Mutations in an antibody Fv designed against flagellar protein FliT

The target was the flagellar protein FliT from Bacillales: MEQLVKFIQKTNQLASILEAGLPNEGREDYIQSIHDLLGEREQILKSLPDLSNKLDENVKQQLVNLEKNIYGIMLEQQNMIKKDLQVLQLKKKKNNEYAEPYENVSIDGMFLDKKK

The starting Fv, numbered sequentially along each chain, was: VH: QVQLVESGGGVVQPGRSLRLSCAASGFTVSDYGMHWVRQAPGKGLEWVAIIRGNGGNKYYADSVKGRFTISRDNSKNTLHLQMNSLRAEDTAIYYCARFNVRVGSDGTPRYDVVWGQGTTVTVSS VL: QSVLTQPPSVSEAPRQRVTISCSGSSSLSLIIDINWYQQFPGKAPKLLIYYDDDRHSGVSDRFSGSKSGTSASLAISGLQSEDEAYYYCAARDHVVRIIVFGGGTKLTVL

The predicted pose of the binder on its target:
């Protein structure tokens, strides 16, 4: 139970950072903060006991809804980064026809393969 | 130095409209979640609305849904609240606020809020 | 809609400890975080506590917060006359994406 409280606290912090929005500058630090919170949540999950019989169904549904809200914002921000990179690539193509594509810019850290 | 200055308050009759503005300096308004919070005379604080940083999702208190619209103008770096169908209970000081979370160099999330000084709206017949 | 209930006033002698309660209605989610604000008359609110128990930068360690479910408390130890103000709790509910303020508590230092 105390580990579940920690998980919820970290999840609320993650929600707050995501709701604050994707900055135009300092995105690397912002993405690192999200990555760090996701990592902290993962470590807490490893120590959580099986709670399937101990949680009220209302609490379970609230946790599902919270995770859905977080995931939705992360998808939105990934799409925004993707669009910004496409616009920048088009501007470089207009100004310099031989500009390299921005395939090397990684946004994978925002959408980790593991769901929380 | 971060600063928020509200304007556009005044005295209006019930059923009329007002548009509030909040001028931001020291930061880019589109980068942050921006809020309106009001306080009726002699009463407590009431959250009114948020526009989320980037993306622009908007959420409202039930007391104002369908009547109020939060927005921002990125070219002027301003936050706005369009208030339609005003009622006597909308009489209040209206604050704009920037709620923010940033991670410090020690890795700890830090929460902060910046408030304006408020603008007064009076709805009376 | 959702309500946070605070006592209208509390009072206590200087140097003593006071606790201000904040109770959520059944319409709030159980998964919330609580902020506490201080407000002097004619001034904008000042953040004291966020995420239930974290002190904002520059806030004295005489202020502490706690939460259990939808109920929260602000404790002020070593009361000083400068602590006389209105205190508000606010619930941030990331499930339903709203903020709810309590009605406020007037602290009087005797």
């Amino acid at each position: 139970m105390e580990q579940l409280v920690k998980f919820i606290q970290k999840t609320n912090q993650l929600a707050s950072i995501l709701e604050a929005g994707l900055p135009n500058e300092g995105r690397e630090d912002y993405i690192q903060s999200i990555h760090d919170l996701l990592g902290e949540r993962e470590q807490i999950l490893k120590s959580l006991p099986d709670l399937s019989n101990k949680l009220d169904e209302n609490v379970k549904q609230q946790l599902v809804n919270l995770e859905k809200n977080i995931y939705g914002i992360m998808l939105e921000q990934q799409n925004m980064i993707k669009k910004d990179l496409q616009v920048l690539q088009l501007k470089k193509k207009k100004n310099n026809e031989y500009a390299e594509p921005y395939e090397n810019v990684s946004i994978d850290g925002m959408f980790l393969d593991k769901k929380k | 130095q971060v600063q928020l200055v509200e304007s556009g308050g005044g005295v209006v009759q019930p059923g009329r409209s007002l548009r509030l503005s909040c001028a931001a300096s020291g930061f880019t308004v589109s980068d942050y979640g921006m809020h309106w919070v009001r306080q009726a005379p002699g009463k407590g604080l009431e959250w009114v609305a948020i526009i989320r940083g980037n993306g622009g999702n908007k959420y409202y208190a039930d007391s104002v849904k369908g009547r109020f619209t939060i927005s921002r103008d990125n070219s002027k770096n301003t936050l706005h609240l369009q208030m339609n169908s005003l009622r006597a209970e909308d009489t209040a000081i209206y604050y704009c606020a920037r709620f923010n979370v940033r991670v410090g160099s020690d890795g700890t999330p830090r929460y902060d809020v910046v408030w304006g000084q408020g603008t007064t709206v009076t709805v009376s017949s | 809609q959702s309500v946070l209930t605070q006592p209208p006033s509390v009072s206590e002698a200087p140097r003593q400890r006071v606790t201000i309660s904040c109770s959520g209605s059944s319409s709030l989610s159980l998964i919330i975080d609580i902020n506490w604000y201080q407000q002097f008359p004619g001034k904008a609110p000042k953040l004291l506590i966020y995420y239930d128990d974290d002190r904002h930068s520059g806030v004295s360690d005489r202020f502490s917060g706690s939460k259990s479910g939808t109920s929260a408390s602000l404790a002020i130890s070593g009361l000083q006359s400068e602590d006389e103000a209105y205190y508000y709790c606010a619930a941030r509910d990331h499930v339903v994406r709203i903020i709810v303020f309590g009605g406020g508590t007037k602290l009087t230092v005797l």

All structures and binding effects reported here were predicted by computation, and none was measured in a laboratory.

With light-chain S29→P in place, the binder was predicted to fall far short of the starting design. S29, in CDR-L1, had only grazed target Q62, yet the mutant could not be placed reliably on the target. Proline lacks a backbone amide hydrogen and restricts backbone angles, so it may have distorted the loop in which light-chain L30 and I31 met target V59, Q62 and L63. The mutation was discarded.

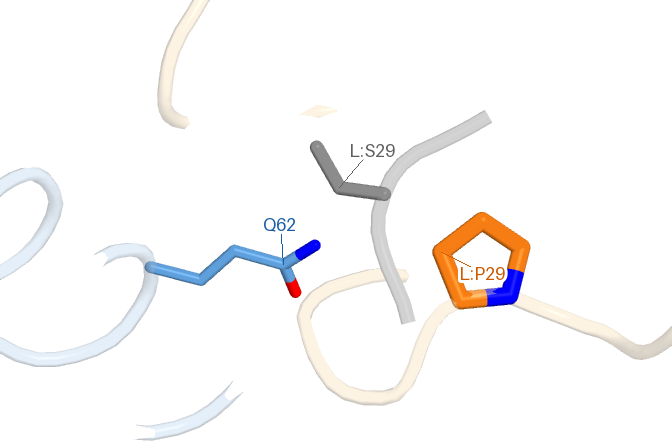
Light-chain S29→P near target Q62, with the mutant laid onto the earlier design's pose, the old side chain gray, the new one orange and target residues blue. Each close-up shows one of several predicted models, with close polar atoms joined by dashes; a bond that most other predictions lack is treated as absent in the text.

The light-chain R92→L mutant was expected to bind the target less avidly than the starting design. R92, in CDR-L3, had formed a salt bridge with target E19, whereas the uncharged leucine made no lasting contact. New hydrogen bonds from CDR-L1 to target N12 appeared, and one to target Q62 was lost. The missing charge partner for E19 was the likeliest cause of the decline, and R92 was retained.

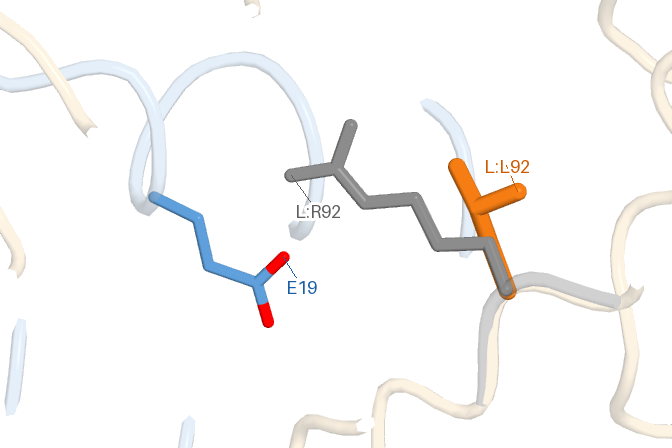
Light-chain R92→L beside target E19.

After light-chain D33→E, the modelled interface was plausibly more stable than that of the starting design. D33, in CDR-L1, had lain at the edge of contact with target N12 and S16, while glutamate rested against N12, suggesting that an extra methylene gave the same charge a more useful reach. Elsewhere, heavy-chain Y111 met target S16, the heavy-chain G107 backbone hydrogen-bonded to target S33 and light-chain L30 reached target I8, although some other contacts lapsed. This mutant became the best design so far.

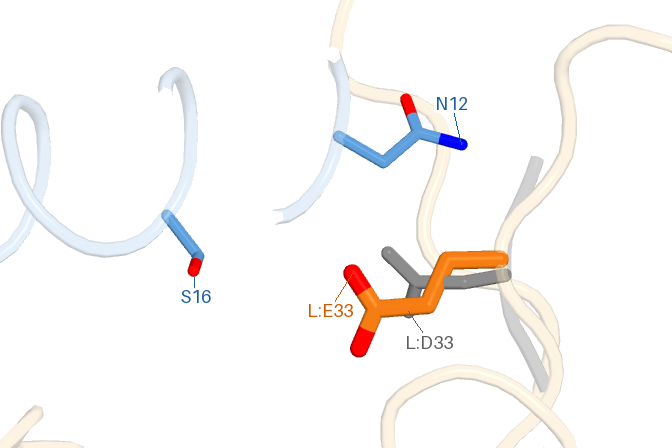
Light-chain D33→E with target N12 and S16.

Heavy-chain G104→Q and P109→F together rendered the binder much less sticky toward the target in the prediction than the best design so far. In CDR-H3, G104 had brushed target D29, and glutamine found no stable partner. Phenylalanine settled against target I17, S33 and L37, which P109 had only skimmed, but the contacts of heavy-chain V103 with target D29, G107 with S33 and Y111 with S16 were lost. Replacing a flexible glycine and a rigid proline may have reshaped the loop. Their effects could not be separated, and neither mutation was kept.

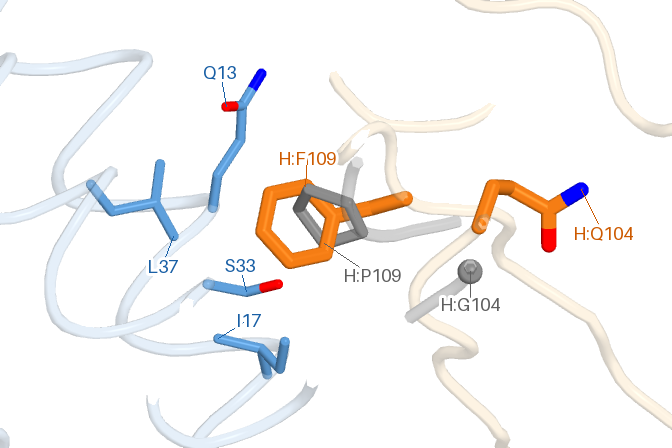
Heavy-chain G104→Q and P109→F, with target Q13, I17, S33 and L37.

With light-chain I32→L in place, the binder was predicted to outperform the best design so far. Both side chains made only marginal contact with target N12, so direct contact did not explain the gain. Nearby in CDR-L1, light-chain S27 gained a hydrogen bond to target D56 and L28 reached target V59, while I31 left target I8. Moving the side-chain branch away from the backbone may have let the loop sit more favorably. The mutation was carried forward.

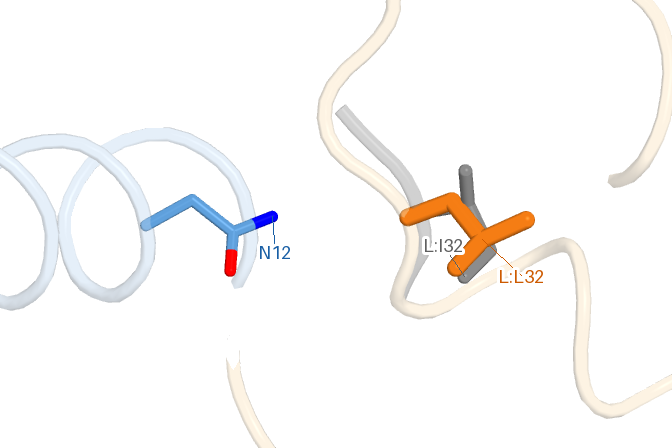
Light-chain I32→L near target N12.

The mutant combining heavy-chain R52→W and light-chain L30→E was expected to bind far less avidly than the best design so far. R52, in CDR-H2, had formed a salt bridge with target E76, and L30 had lain against target I8. The mutant had no dependable docked position from which to read new contacts. Removing a charge pair or putting a carboxylate beside a nonpolar side chain could each have been costly, and the pair was dropped.

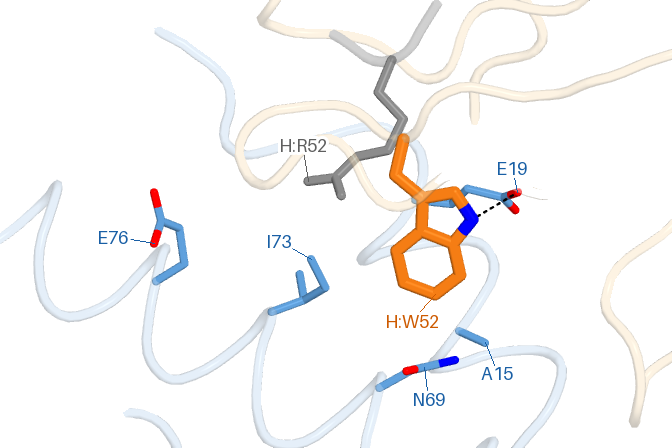
Heavy-chain R52→W among target A15, E19, N69, I73 and E76.

After heavy-chain G107→Y and light-chain I31→E, the modelled interface was plausibly much less stable than in the best design so far. G107 had hydrogen-bonded through its backbone to target S33, whereas tyrosine lay against target D29 and Q32. Light-chain I31 had nestled against target Q62 and L63; glutamate instead met target V5 and Q9, hydrogen-bonding to Q9 and keeping the backbone bond to N12. The new polar contacts may have been poor compensation for the nonpolar fit at L63, but the change in CDR-H3 could equally have been responsible. Neither mutation was adopted.

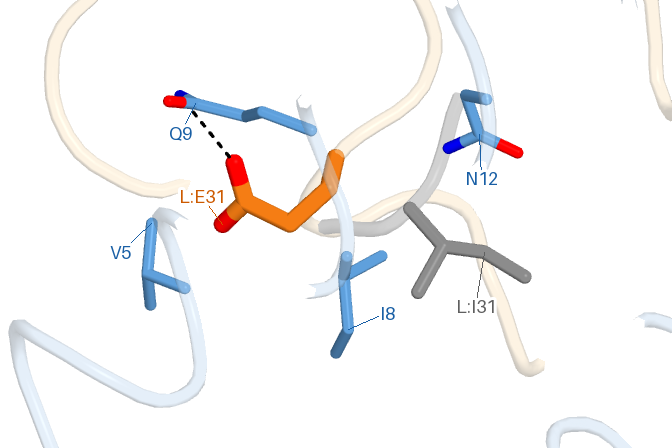
Light-chain I31→E with target V5, I8, Q9 and N12, the old binder laid onto the new pose.

Heavy-chain D31→E and light-chain R97→N left the binder's predicted stickiness about level with that of the best design so far. In CDR-H1, glutamate preserved the hydrogen bond that aspartate had made to target N24. In CDR-L3, R97 had lain along target N69 and I73, while the shorter asparagine only brushed E19 and N69. Heavy-chain R52 switched its salt bridge from target E76 to E19. The long side chain at light-chain 97 thus seemed dispensable in this combination, but the pair was not retained.

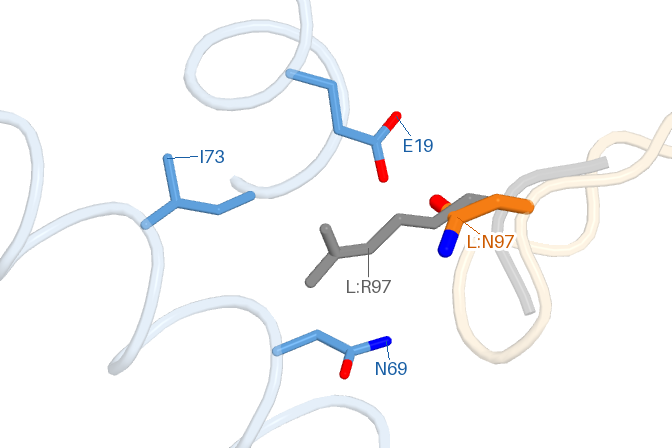
Light-chain R97→N with target E19, N69 and I73.

With light-chain L30→W and E33→I in place, the binder was predicted to underperform the best design so far by a wide margin. L30 had contacted target I8 and E33 target N12, and the mutant yielded no trustworthy binding arrangement. Tryptophan may have been too bulky for the site, or isoleucine ill suited to the polar surface around N12. Both mutations were discarded.

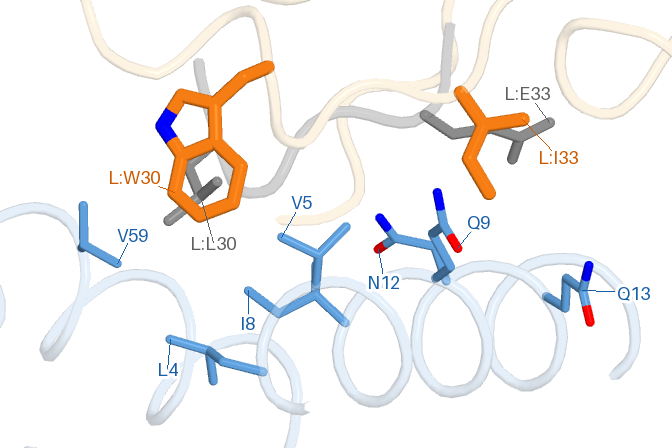
Light-chain L30→W and E33→I, with target L4, V5, I8, Q9, N12, Q13 and V59.

The mutant carrying heavy-chain P109→N and light-chain S27→A was expected to bind about as well as the best design so far. Asparagine, like proline, only skimmed the target around I17 and S33. Alanine stayed against target D56 but lacked the hydroxyl for the hydrogen bond that S27 had made. Light-chain E33 and H94 gained hydrogen bonds to target S16, perhaps offsetting this loss and those of the bonds from heavy-chain G107 and light-chain Y51. The best design so far was unchanged.

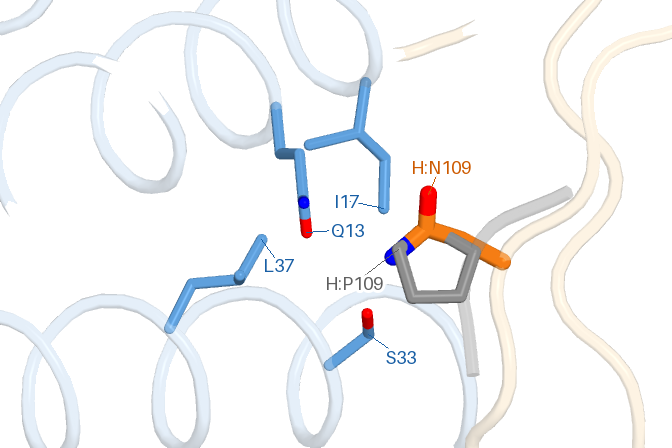
Heavy-chain P109→N with target Q13, I17, S33 and L37.

After heavy-chain R52→W and V101→A, the modelled interface was plausibly more stable than in the best design so far. Tryptophan gave up the salt bridge to target E76 and lay against E19 and I73, where its broad ring could cover nonpolar side-chain atoms. In CDR-H3, alanine kept the contacts of V101 with target S16 and I17 but not A20. Light-chain E33 and H94 hydrogen-bonded to S16, while heavy-chain V103 and G107 lost contacts. Neither mutation could be credited alone, and both were carried forward. The tolerance of W52 here suggested that light-chain L30→E had driven the earlier loss, although A101 might have helped accommodate the ring.

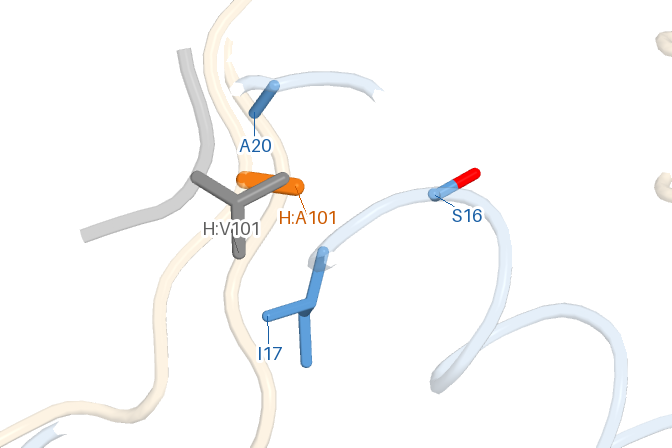
Heavy-chain V101→A with target S16, I17 and A20.

Light-chain L28→H rendered the binder no more or less sticky in the prediction than the best design so far. L28 had touched target N58, V59 and Q62, and the more polar histidine kept only Q62. The contacts with N58 and V59 apparently contributed little. Leucine was retained.

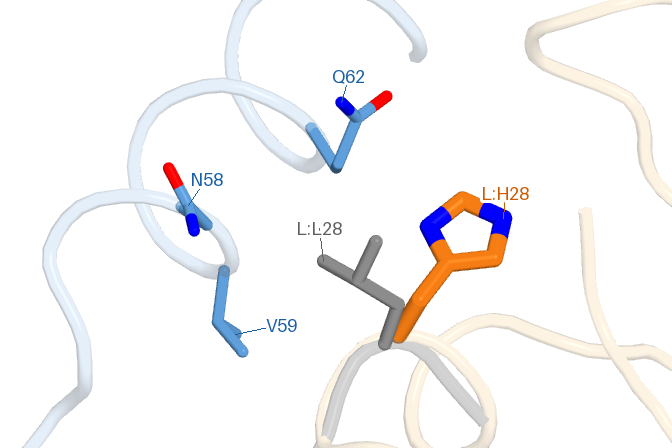
Light-chain L28→H with target N58, V59 and Q62.

With heavy-chain G53→L and light-chain I31→L in place, the binder was predicted to match the best design so far. G53 had been barely within reach of target E19 and A20; leucine met target G21, while neighboring heavy-chain N54 lost its contacts with G21 and L22, including a hydrogen bond. Light-chain L31 preserved the interactions of isoleucine with target N12, Q62 and L63 and added I8, consistent with a site that accepted either aliphatic shape. Gains and losses may have cancelled, and the pair was set aside.

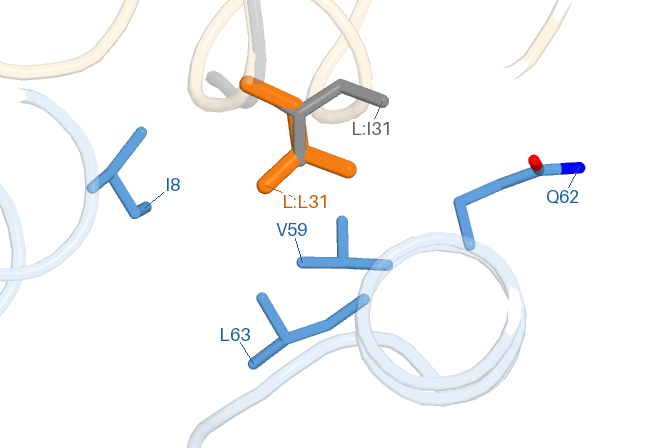
Light-chain I31→L with target I8, V59, Q62 and L63.

The heavy-chain G33→L mutant was expected to bind much as the best design so far did. Glycine, in CDR-H1, had scarcely reached target A20, whereas leucine lay against E19 and A20, and light-chain R92 gained a hydrogen bond to target S16. There appeared to be room for a side chain, but the added contacts brought no evident benefit, and glycine was kept.

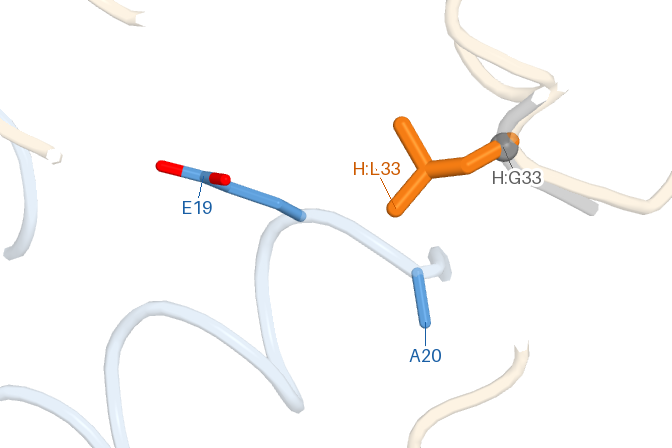
Heavy-chain G33→L with target E19 and A20.

After heavy-chain R102→L and light-chain L28→Y, the modelled interface was plausibly as stable as before. Arginine and leucine at this CDR-H3 position both just grazed target I17. Tyrosine, like histidine earlier, kept target Q62 but lost N58 and V59, while heavy-chain P109 gained contact with target I17 and L37. Both mutated positions seemed permissive, and neither change was adopted.

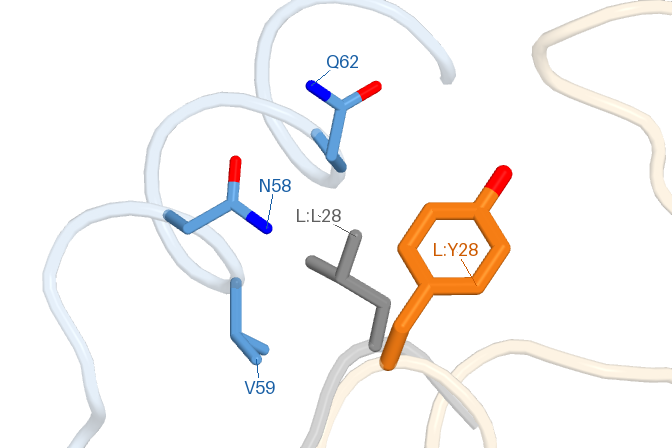
Light-chain L28→Y with target N58, V59 and Q62.

The best design overall carried light-chain I32→L and D33→E with heavy-chain R52→W and V101→A. It was predicted to bind far better than the starting design, through a confidently modelled interface.

Its sequence was: VH: QVQLVESGGGVVQPGRSLRLSCAASGFTVSDYGMHWVRQAPGKGLEWVAIIWGNGGNKYYADSVKGRFTISRDNSKNTLHLQMNSLRAEDTAIYYCARFNARVGSDGTPRYDVVWGQGTTVTVSS VL: QSVLTQPPSVSEAPRQRVTISCSGSSSLSLILEINWYQQFPGKAPKLLIYYDDDRHSGVSDRFSGSKSGTSASLAISGLQSEDEAYYYCAARDHVVRIIVFGGGTKLTVL

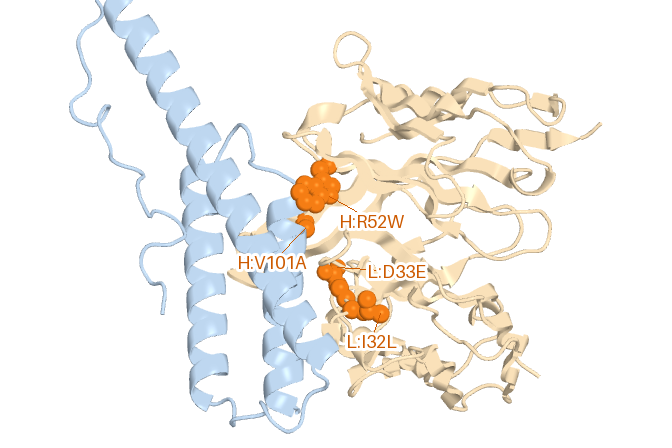
The whole final complex, with the target pale blue, the binder pale orange and the side chains that differ from the start as orange spheres.

Overall, the predictions favored a binder that covered the target helix from I8 to A20 and the surface from Q62 to I73. On the polar stretch, they favored arginine at light-chain 92 to pair with target E19, and glutamate over aspartate at light-chain 33 to reach target N12 and S16. Light-chain H94 hydrogen-bonded to target S16, E19 and, through its backbone, N69, while light-chain Y51 and V95 and heavy-chain F99 and N54 also carried the interface, although none of these was varied.

At the nonpolar sites, the predictions favored leucine at light-chain 30 against target I8, isoleucine or leucine at light-chain 31 against target L63, and leucine over isoleucine at light-chain 32. They also favored, as a pair, tryptophan at heavy-chain 52 over target E19 and I73 and a small side chain at heavy-chain 101 against target S16 and I17. Light-chain 28 and heavy-chain 33 tolerated substitution without gain. The predictions argued against proline at light-chain 29 and against leucine in place of light-chain R92. Less certainly, because these were only tried in pairs, they disfavored glutamate at light-chain 30 or 31, tryptophan at light-chain 30, isoleucine at light-chain 33, and large side chains at heavy-chain 104, 107 and 109.